# Nanobody replacements against a 4-phosphopantetheinyl transferase family protein

The target was a 4-phosphopantetheinyl transferase family protein from Mucilaginibacter.

Target sequence: MCLISTGNDIVALDLTDIKRTEQGRFYTQILSNSEQKLYQQVSCPQLPFNQYVWLLWSAKESAYKYLKRLTPELVFSPTQIIIQSLKAPNRSGNDVNVTLWESTCDGEFYSGTIVHLSSTLYFRSKTSASWIATVVDQNESFKNIYWGVKSITENSVESQSAEARYFLIDKLRPYFNDLHFKKSLIGYPVIFNNGNELNIPVSIAHHGNYVSYSFVLDQAKLLSDNCEVDWTA

Starting nanobody sequence: QVQLVESGGGLVQPGGSLRLSCVASGFTIGFYGMNWFRQAPGKEREFVAGVDFMSDSTYYADSVKGRFTVSRDDAKNTVYLQMNSLKPEDTGVYYCKRGESFDGPDLWGQGTQVTVSS

In silico complex, binder last:
Amino acid sequence: MCLISTGNDIVALDLTDIKRTEQGRFYTQILSNSEQKLYQQVSCPQLPFNQYVWLLWSAKESAYKYLKRLTPELVFSPTQIIIQSLKAPNRSGNDVNVTLWESTCDGEFYSGTIVHLSSTLYFRSKTSASWIATVVDQNESFKNIYWGVKSITENSVESQSAEARYFLIDKLRPYFNDLHFKKSLIGYPVIFNNGNELNIPVSIAHHGNYVSYSFVLDQAKLLSDNCEVDWTA
Amino acid sequence: QVQLVESGGGLVQPGGSLRLSCVASGFTIGFYGMNWFRQAPGKEREFVAGVDFMSDSTYYADSVKGRFTVSRDDAKNTVYLQMNSLKPEDTGVYYCKRGESFDGPDLWGQGTQVTVSS
């Protein structure tokens, strides 16, 4: 039986510390030597180095979440999860602060490859003025991968976690009538319907005023064509 | 082995101070937000204070603002909770938790008892 997984991450850019990020003692704990050289090769003037660090971090954390479901004993070590390639989106845009974005919307994203040991994964990262959202998959097409981001107004730890769960469940509710959220023994989320575990890999993330989800659904017809923009957020 | 170990708890009179430490092993705290939670007998764990990984900003529950200070020392792989002006309602077991932006594995310490006796 082929095991299916997912992993995602969200970074609130306004909560990052540019000075700390650009210190060599800090970023070399995230970026390998090859990834530092990769930055110069990307030739992407709209991506300052501090945002490059957090973009790669989000890809590494997404990959870790993906891999730990398959290898429960895996310990997160950012410099051992290597971004080998990075391609900037075809259109460079400064998105306005987007309050809701989902993979069914027209997308401009960074993409690339991730290597850990003998495994190769692919990632996609959507950026806005305020956040970086990333998802990984074993296939470059992302065919059955659904992911999205929304802003929240109440950002306590409890609110972030609850809103992330609600955001995910709302996207699955058209297909299932009694969804229930639990954590696995090692902490990743698991979805139940009518008391039975679904074979649908899901992931949630939250940071600051943002929550995000990803899930794998082979026959997913739940598509949202709408993106919402909030000029006040 | 990945673990968090709290220390520094004890018995203190109201108005007193304590400093809690949480030492991480098996991972580098610099990649994570680090949080303190507490649990009074018969109650759920509640958030007390934390430091964000990316901004190094600190956050506090309303009940402890101005009295507690969270900090970290990346060189010692340790996070601290300085507790001043302690009140009986601060009594409980204090836990260190590795905070993350994703819903990954929970990592909690074993806890350290703080008792503020009237």

Every structure and binding outcome below was predicted by computation, and nothing was measured.

## D103M

Binder Asp103, in CDR3, formed a salt bridge with target Lys183 and rested against Ile204. Replacing it with methionine gave a predicted loss, so the starting sequence remained the working design.

The mutant could not be placed reliably on the target. Removing the charge pair may have been responsible.

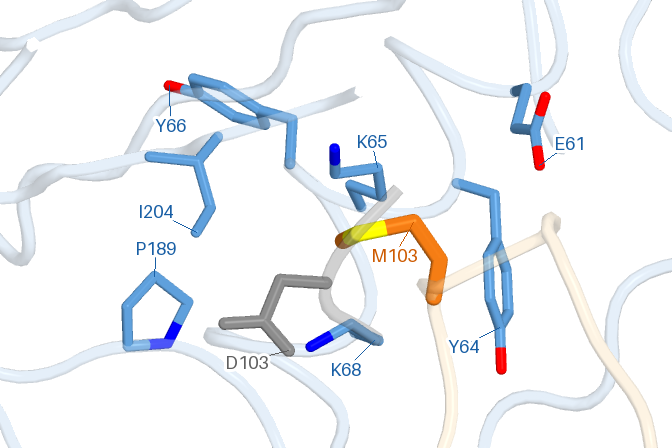
D103M overlaid on the earlier pose, with the old side chain gray, the new one orange, and target residues including Glu61, Lys65 and Ile204 blue. These views use one predicted model apiece and draw its polar contacts as dashes; the description keeps to bonds found in a majority of the models.

## T28S and G99E

Binder Thr28, in CDR1, grazed target Gln29, while Gly99, in CDR3, had no consistent partner. Predicted binding was essentially unchanged, and neither replacement was kept.

Ser28 made no lasting contact, and Glu99 only brushed target Val157. Both positions appeared peripheral.

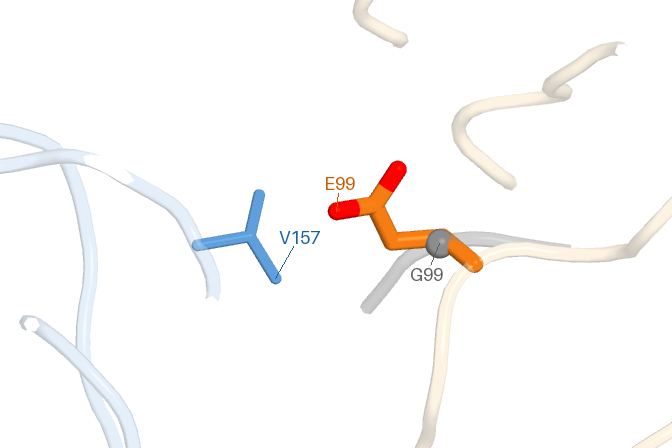
G99E beside target Val157.

## G30N and D56R

In CDR1, Gly30 made no stable contact; in CDR2, Asp56 lay against target Arg20. The pair produced a predicted gain and became the working design.

Asn30 hydrogen-bonded to target Gln29, and framework Phe47 met target Val157. These additions may have outweighed placing the positive Arg56 near target Arg20, although neither replacement was tested alone.

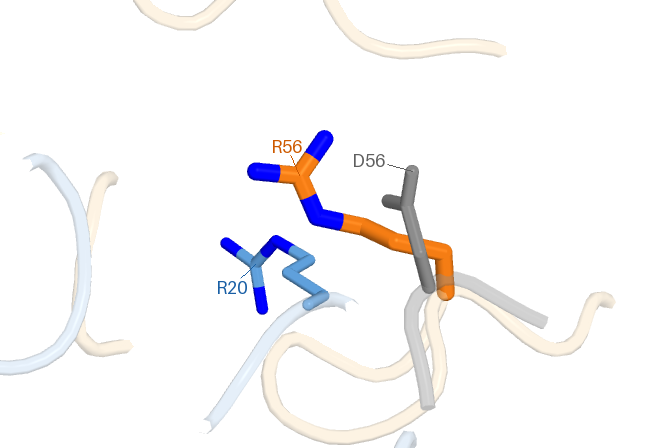
D56R beside target Arg20.

## D52G and G104S

Asp52, in CDR2, hydrogen-bonded to target His207, and Gly104, in CDR3, skimmed target Lys183, Ile186 and Gly187. With neither a predicted gain nor a loss, the working design stayed as it was.

Gly52 lost the bond, and Ser104 made only light contact. New interactions elsewhere, including a salt bridge from binder Glu100 to target Lys183, may have compensated.

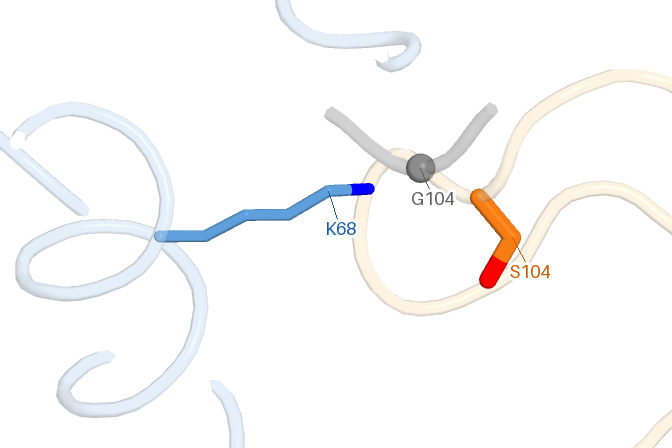
G104S near target Lys68.

## F31L and F53Y

Phe31, in CDR1, sat against target Gln29, Trp57 and Pro78. Phe53, in CDR2, contacted target Trp54 and Trp57, with its backbone bonded to Arg20. The mutant showed a predicted loss and was set aside.

Leu31 kept target Trp57 but exchanged its other partners for Phe26 and Ile30. Tyr53 hydrogen-bonded to that tryptophan instead of packing against it. Either replacement could have disturbed the fit on this aromatic patch.

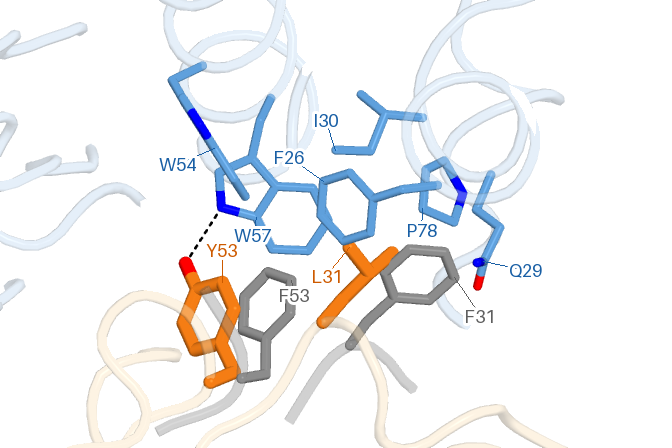
F31L and F53Y among target Phe26, Gln29, Ile30, Trp54, Trp57 and Pro78.

## F102Y

In the working design, Phe102 of CDR3 leaned on target Ile204. Adding a hydroxyl to its ring brought a predicted gain, and the replacement was carried forward.

Tyr102 lay against target Lys65 and Ala205. Binder Ser101 gained hydrogen bonds to target Asp9 and the His206 backbone, and binder Asp103 paired with target Arg165. The hydroxyl showed no hydrogen bond to the target, so it probably helped by reseating the loop.

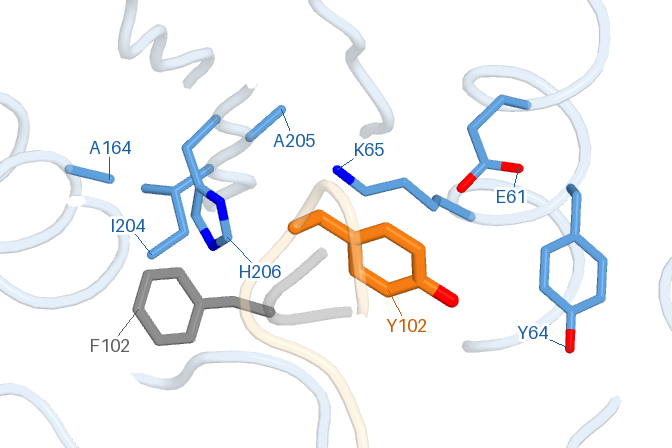
F102Y with target residues including Lys65, Ile204 and Ala205.

## N35Q, S101Y and P105V

Asn35, in CDR1, lightly touched target Val157. In CDR3, Ser101 bonded to target Asp9 and His206, and Pro105 rested on target Gly187. A predicted loss followed, and all three replacements were dropped.

Gln35 remained marginal, while Val105 gained packing and a backbone hydrogen bond with target Ile186. Tyr101 found no steady partner, and the salt bridge to target Arg165 disappeared. A bulky ring may have fitted poorly where serine had been, though its effect was not isolated.

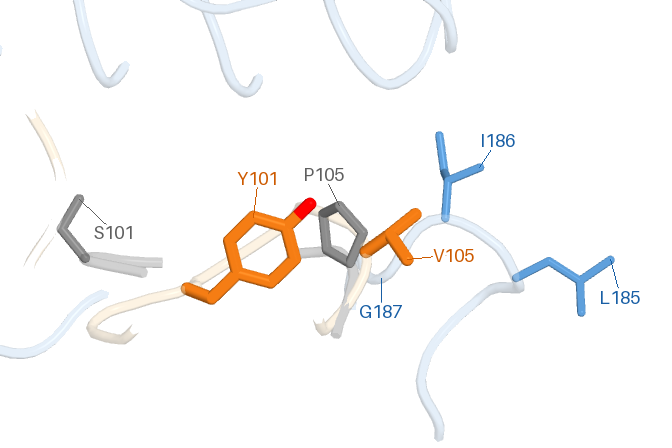
S101Y and P105V with target Leu185, Ile186 and Gly187, the earlier binder overlaid on the new pose.

## N35E and S101R

This mutant put charges at binder Asn35, on the edge of target Val157, and binder Ser101, the partner of target Asp9 and His206. The result was a predicted loss, leaving the working design unchanged.

Glu35 hardly engaged. Arg101 formed a salt bridge with target Asp9 and bonded to the Ile10 backbone, but neighboring CDR3 residues lost contacts with target Ala205, Arg165 and Lys183. Accommodating the long side chain may have cost more than its charge pair returned.

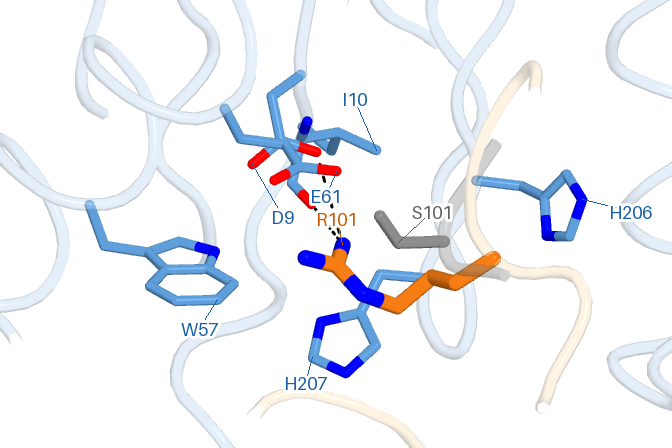
S101R with target residues including Asp9, Ile10 and His206.

## M54F and Y102F

Met54, in CDR2, nestled among target Val11, Thr16, Trp54, Trp57 and His207, while binder Tyr102 touched target Lys65 and Ala205. Phenylalanine at both positions led to a predicted loss and was not adopted.

The nanobody shifted. Phe54 moved to target Phe26, Gln29 and Ile30, and Phe102 met target Lys65, Lys68, Tyr188 and Pro189. Binder Phe53 and Ser55 lost their backbone bonds to the target. A rigid ring may have suited the methionine's site poorly, but this mutant also reversed the favorable F102Y.

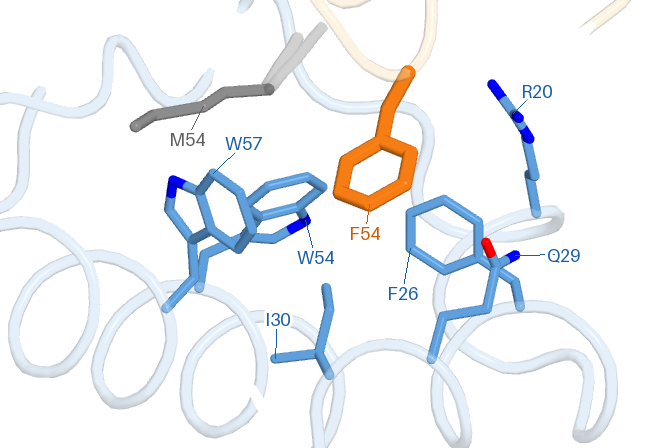
M54F with target residues including Phe26, Gln29, Ile30 and Trp54, the earlier binder overlaid on the new pose.

## N30S, F31Y and D103R

Binder Asn30 bonded to target Gln29, and binder Phe31 contacted target Gln29, Trp57 and Pro78. Asp103 of CDR3 paired with target Arg165 and Lys183 and touched Ile204. Together the replacements yielded a predicted gain, making this mutant the working design.

Ser30 only grazed target Gln29, but Tyr31 bonded to that residue's backbone and lay against target Trp57, Phe76 and Pro78. Arg103 reached a different patch, forming a salt bridge with target Glu61 beside Tyr64 and Phe76. Binder Glu100 took over target Lys183, while binder Ser101 gave up its hydrogen bonds. This exchange of partners plausibly accommodated the charge reversal, although no single replacement could be credited.

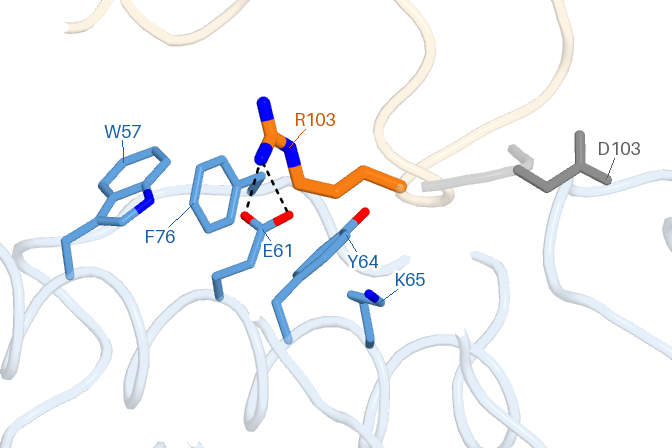
D103R with target residues including Glu61, Tyr64 and Phe76, the earlier binder overlaid on the new pose.

## S101R and R103G

Binder Ser101 now only skimmed target Glu61 and Lys65, whereas binder Arg103 engaged target Glu61, Tyr64 and Phe76. Moving the arginine along the loop caused a large predicted loss, and the mutant was discarded.

Arg101 picked up the partners of Arg103, salt bridge included, while Gly103 made only faint contacts. However, binder Asp52 and Glu100 let go of target His207 and His206, respectively. Reaching the same patch from another position, with a flexible glycine nearby, probably unsettled the surrounding interface.

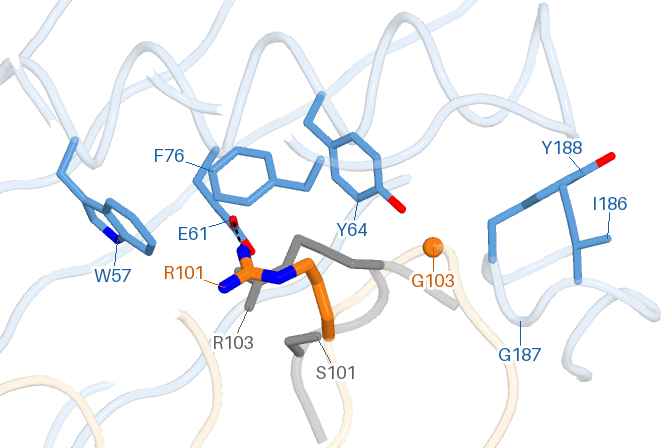
R103G and S101R with target residues including Trp57, Glu61, Tyr64 and Phe76.

## E100H

Glu100, in CDR3, held a salt bridge to target Lys183 and lay against His206. The predicted loss was large, so glutamate stayed.

His100 scarcely reached the lysine, and more distant contacts with target Leu15, Val157 and His207 were lost. Histidine is mostly neutral, which suggested that the negative charge had helped anchor the binder.

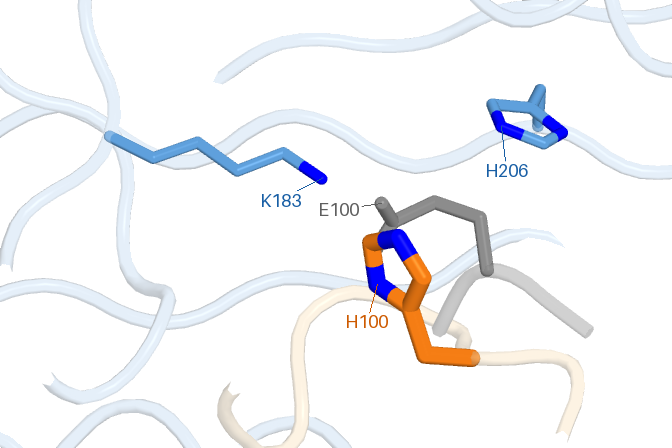
E100H beside target Lys183 and His206.

## S30Q, P105Q and D106Q

Binder Ser30 brushed target Gln29. In CDR3, Pro105 rested on target Ile186, and Asp106 formed a salt bridge with target Lys183. The three glutamines gave a large predicted loss and were not retained.

No dependable binding arrangement emerged, so new contacts could not be assigned. Losing the acid or the proline's rigidity was a possible cause.

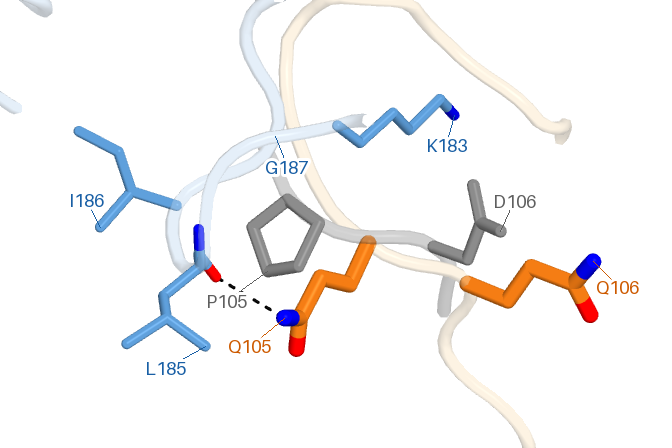
P105Q and D106Q near target Lys183, Leu185, Ile186 and Gly187.

## F53D

The ring of binder Phe53 lay against target Trp54 and Trp57, and its backbone bonded to Arg20. Aspartate produced a large predicted loss, and the working design kept phenylalanine.

Asp53 made only glancing contact with target Trp57, and binder Met54 and Ser55 lost contacts too. A short, charged side chain was probably unable to cover the tryptophans and costly to bury beside them.

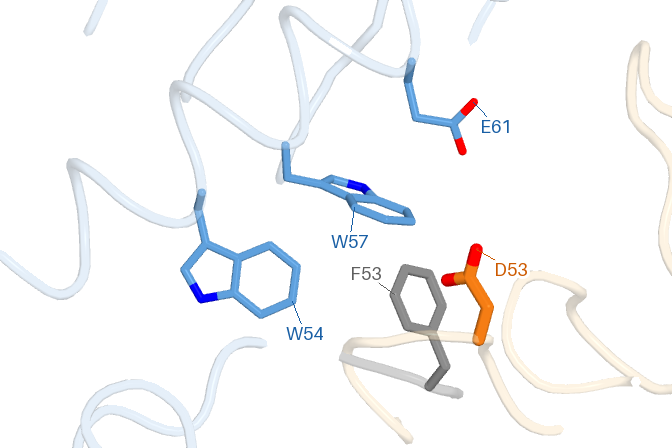
F53D near target Trp54, Trp57 and Glu61.

## Y31M, M54S and R56A

Binder Tyr31 engaged target Gln29, Trp57, Phe76 and Pro78. In CDR2, Met54 contacted target Val11, Trp54, Trp57 and His207, and Arg56 lay against target Arg20. This mutant was dropped after a large predicted loss.

Met31 touched target Gln29, Ile30 and Trp57. Ser54 bonded to target Asp17 and His207 but no longer covered Val11 or Trp57, and Ala56 merely grazed target Asp17. Reduced nonpolar packing apparently outweighed the new hydrogen bonds, though the three effects could not be separated.

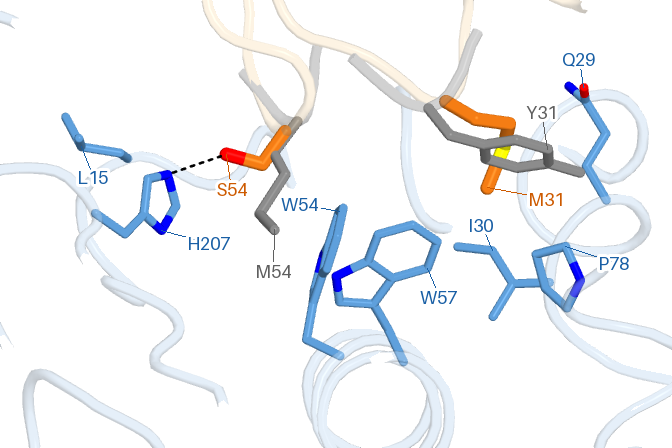
M54S and Y31M with target residues including Gln29, Trp54, Trp57 and His207.

## Y31F, M54F and Y102F

Binder Tyr31 bonded to the backbone of target Gln29, and binder Met54 sat among target Val11, Trp54, Trp57 and His207. Binder Tyr102 by now bonded to target Ser161 and touched Lys183, Pro189 and Ile204. A large predicted loss resulted, and the working design stood.

Phe31 kept its packing without the hydrogen bond, Phe54 missed target Val11 and Trp57, and Phe102 settled on target Lys65, Ile204, Ala205 and His206. The missing hydroxyls and the stiffer residue 54 may all have contributed.

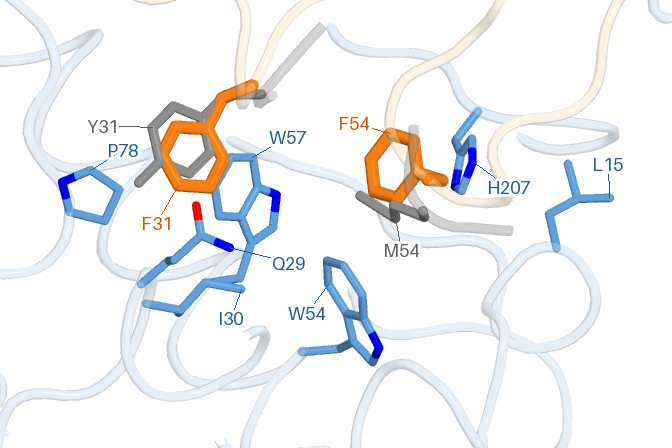
M54F and Y31F with target residues including Gln29, Trp54, Pro78 and His207.

## The final design and what the target favored

The best design carried G30S, F31Y, D56R, F102Y and D103R relative to the start. It showed a large predicted gain overall, with a confidently modelled interface.

Final sequence: QVQLVESGGGLVQPGGSLRLSCVASGFTISYYGMNWFRQAPGKEREFVAGVDFMSRSTYYADSVKGRFTVSRDDAKNTVYLQMNSLKPEDTGVYYCKRGESYRGPDLWGQGTQVTVSS

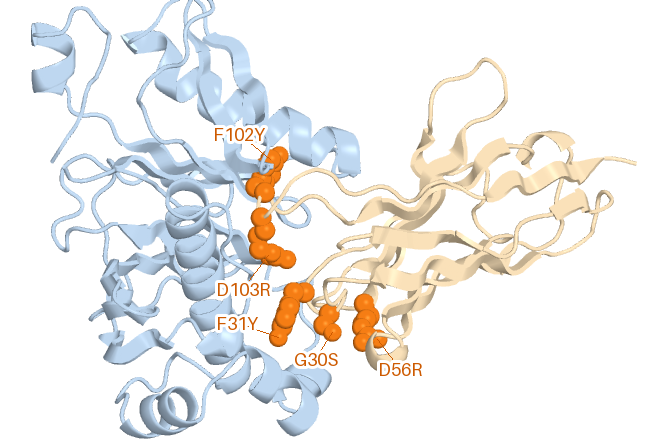
The final complex, with the target pale blue, the binder pale orange and side chains that differ from the start as orange spheres.

Around target Trp54 and Trp57, the predictions favored aromatic and flexible nonpolar side chains: binder Tyr31, Phe53 and Met54, supported by CDR2 backbone bonds to target Leu15 and Arg20. In CDR3, they favored acids at 100 and 106 facing target Lys183, tyrosine at 102, and arginine at 103 facing target Glu61. Single replacements supported binder Phe53, Glu100 and Tyr102 most directly; the other preferences rested on combined replacements.

The predictions disfavored aspartate at binder position 53, histidine at 100 and methionine at 103. Mutants with a bulky residue at 101, a nonaromatic residue at 31, phenylalanine or serine at 54, or no proline at 105 also showed predicted losses, though always alongside other replacements.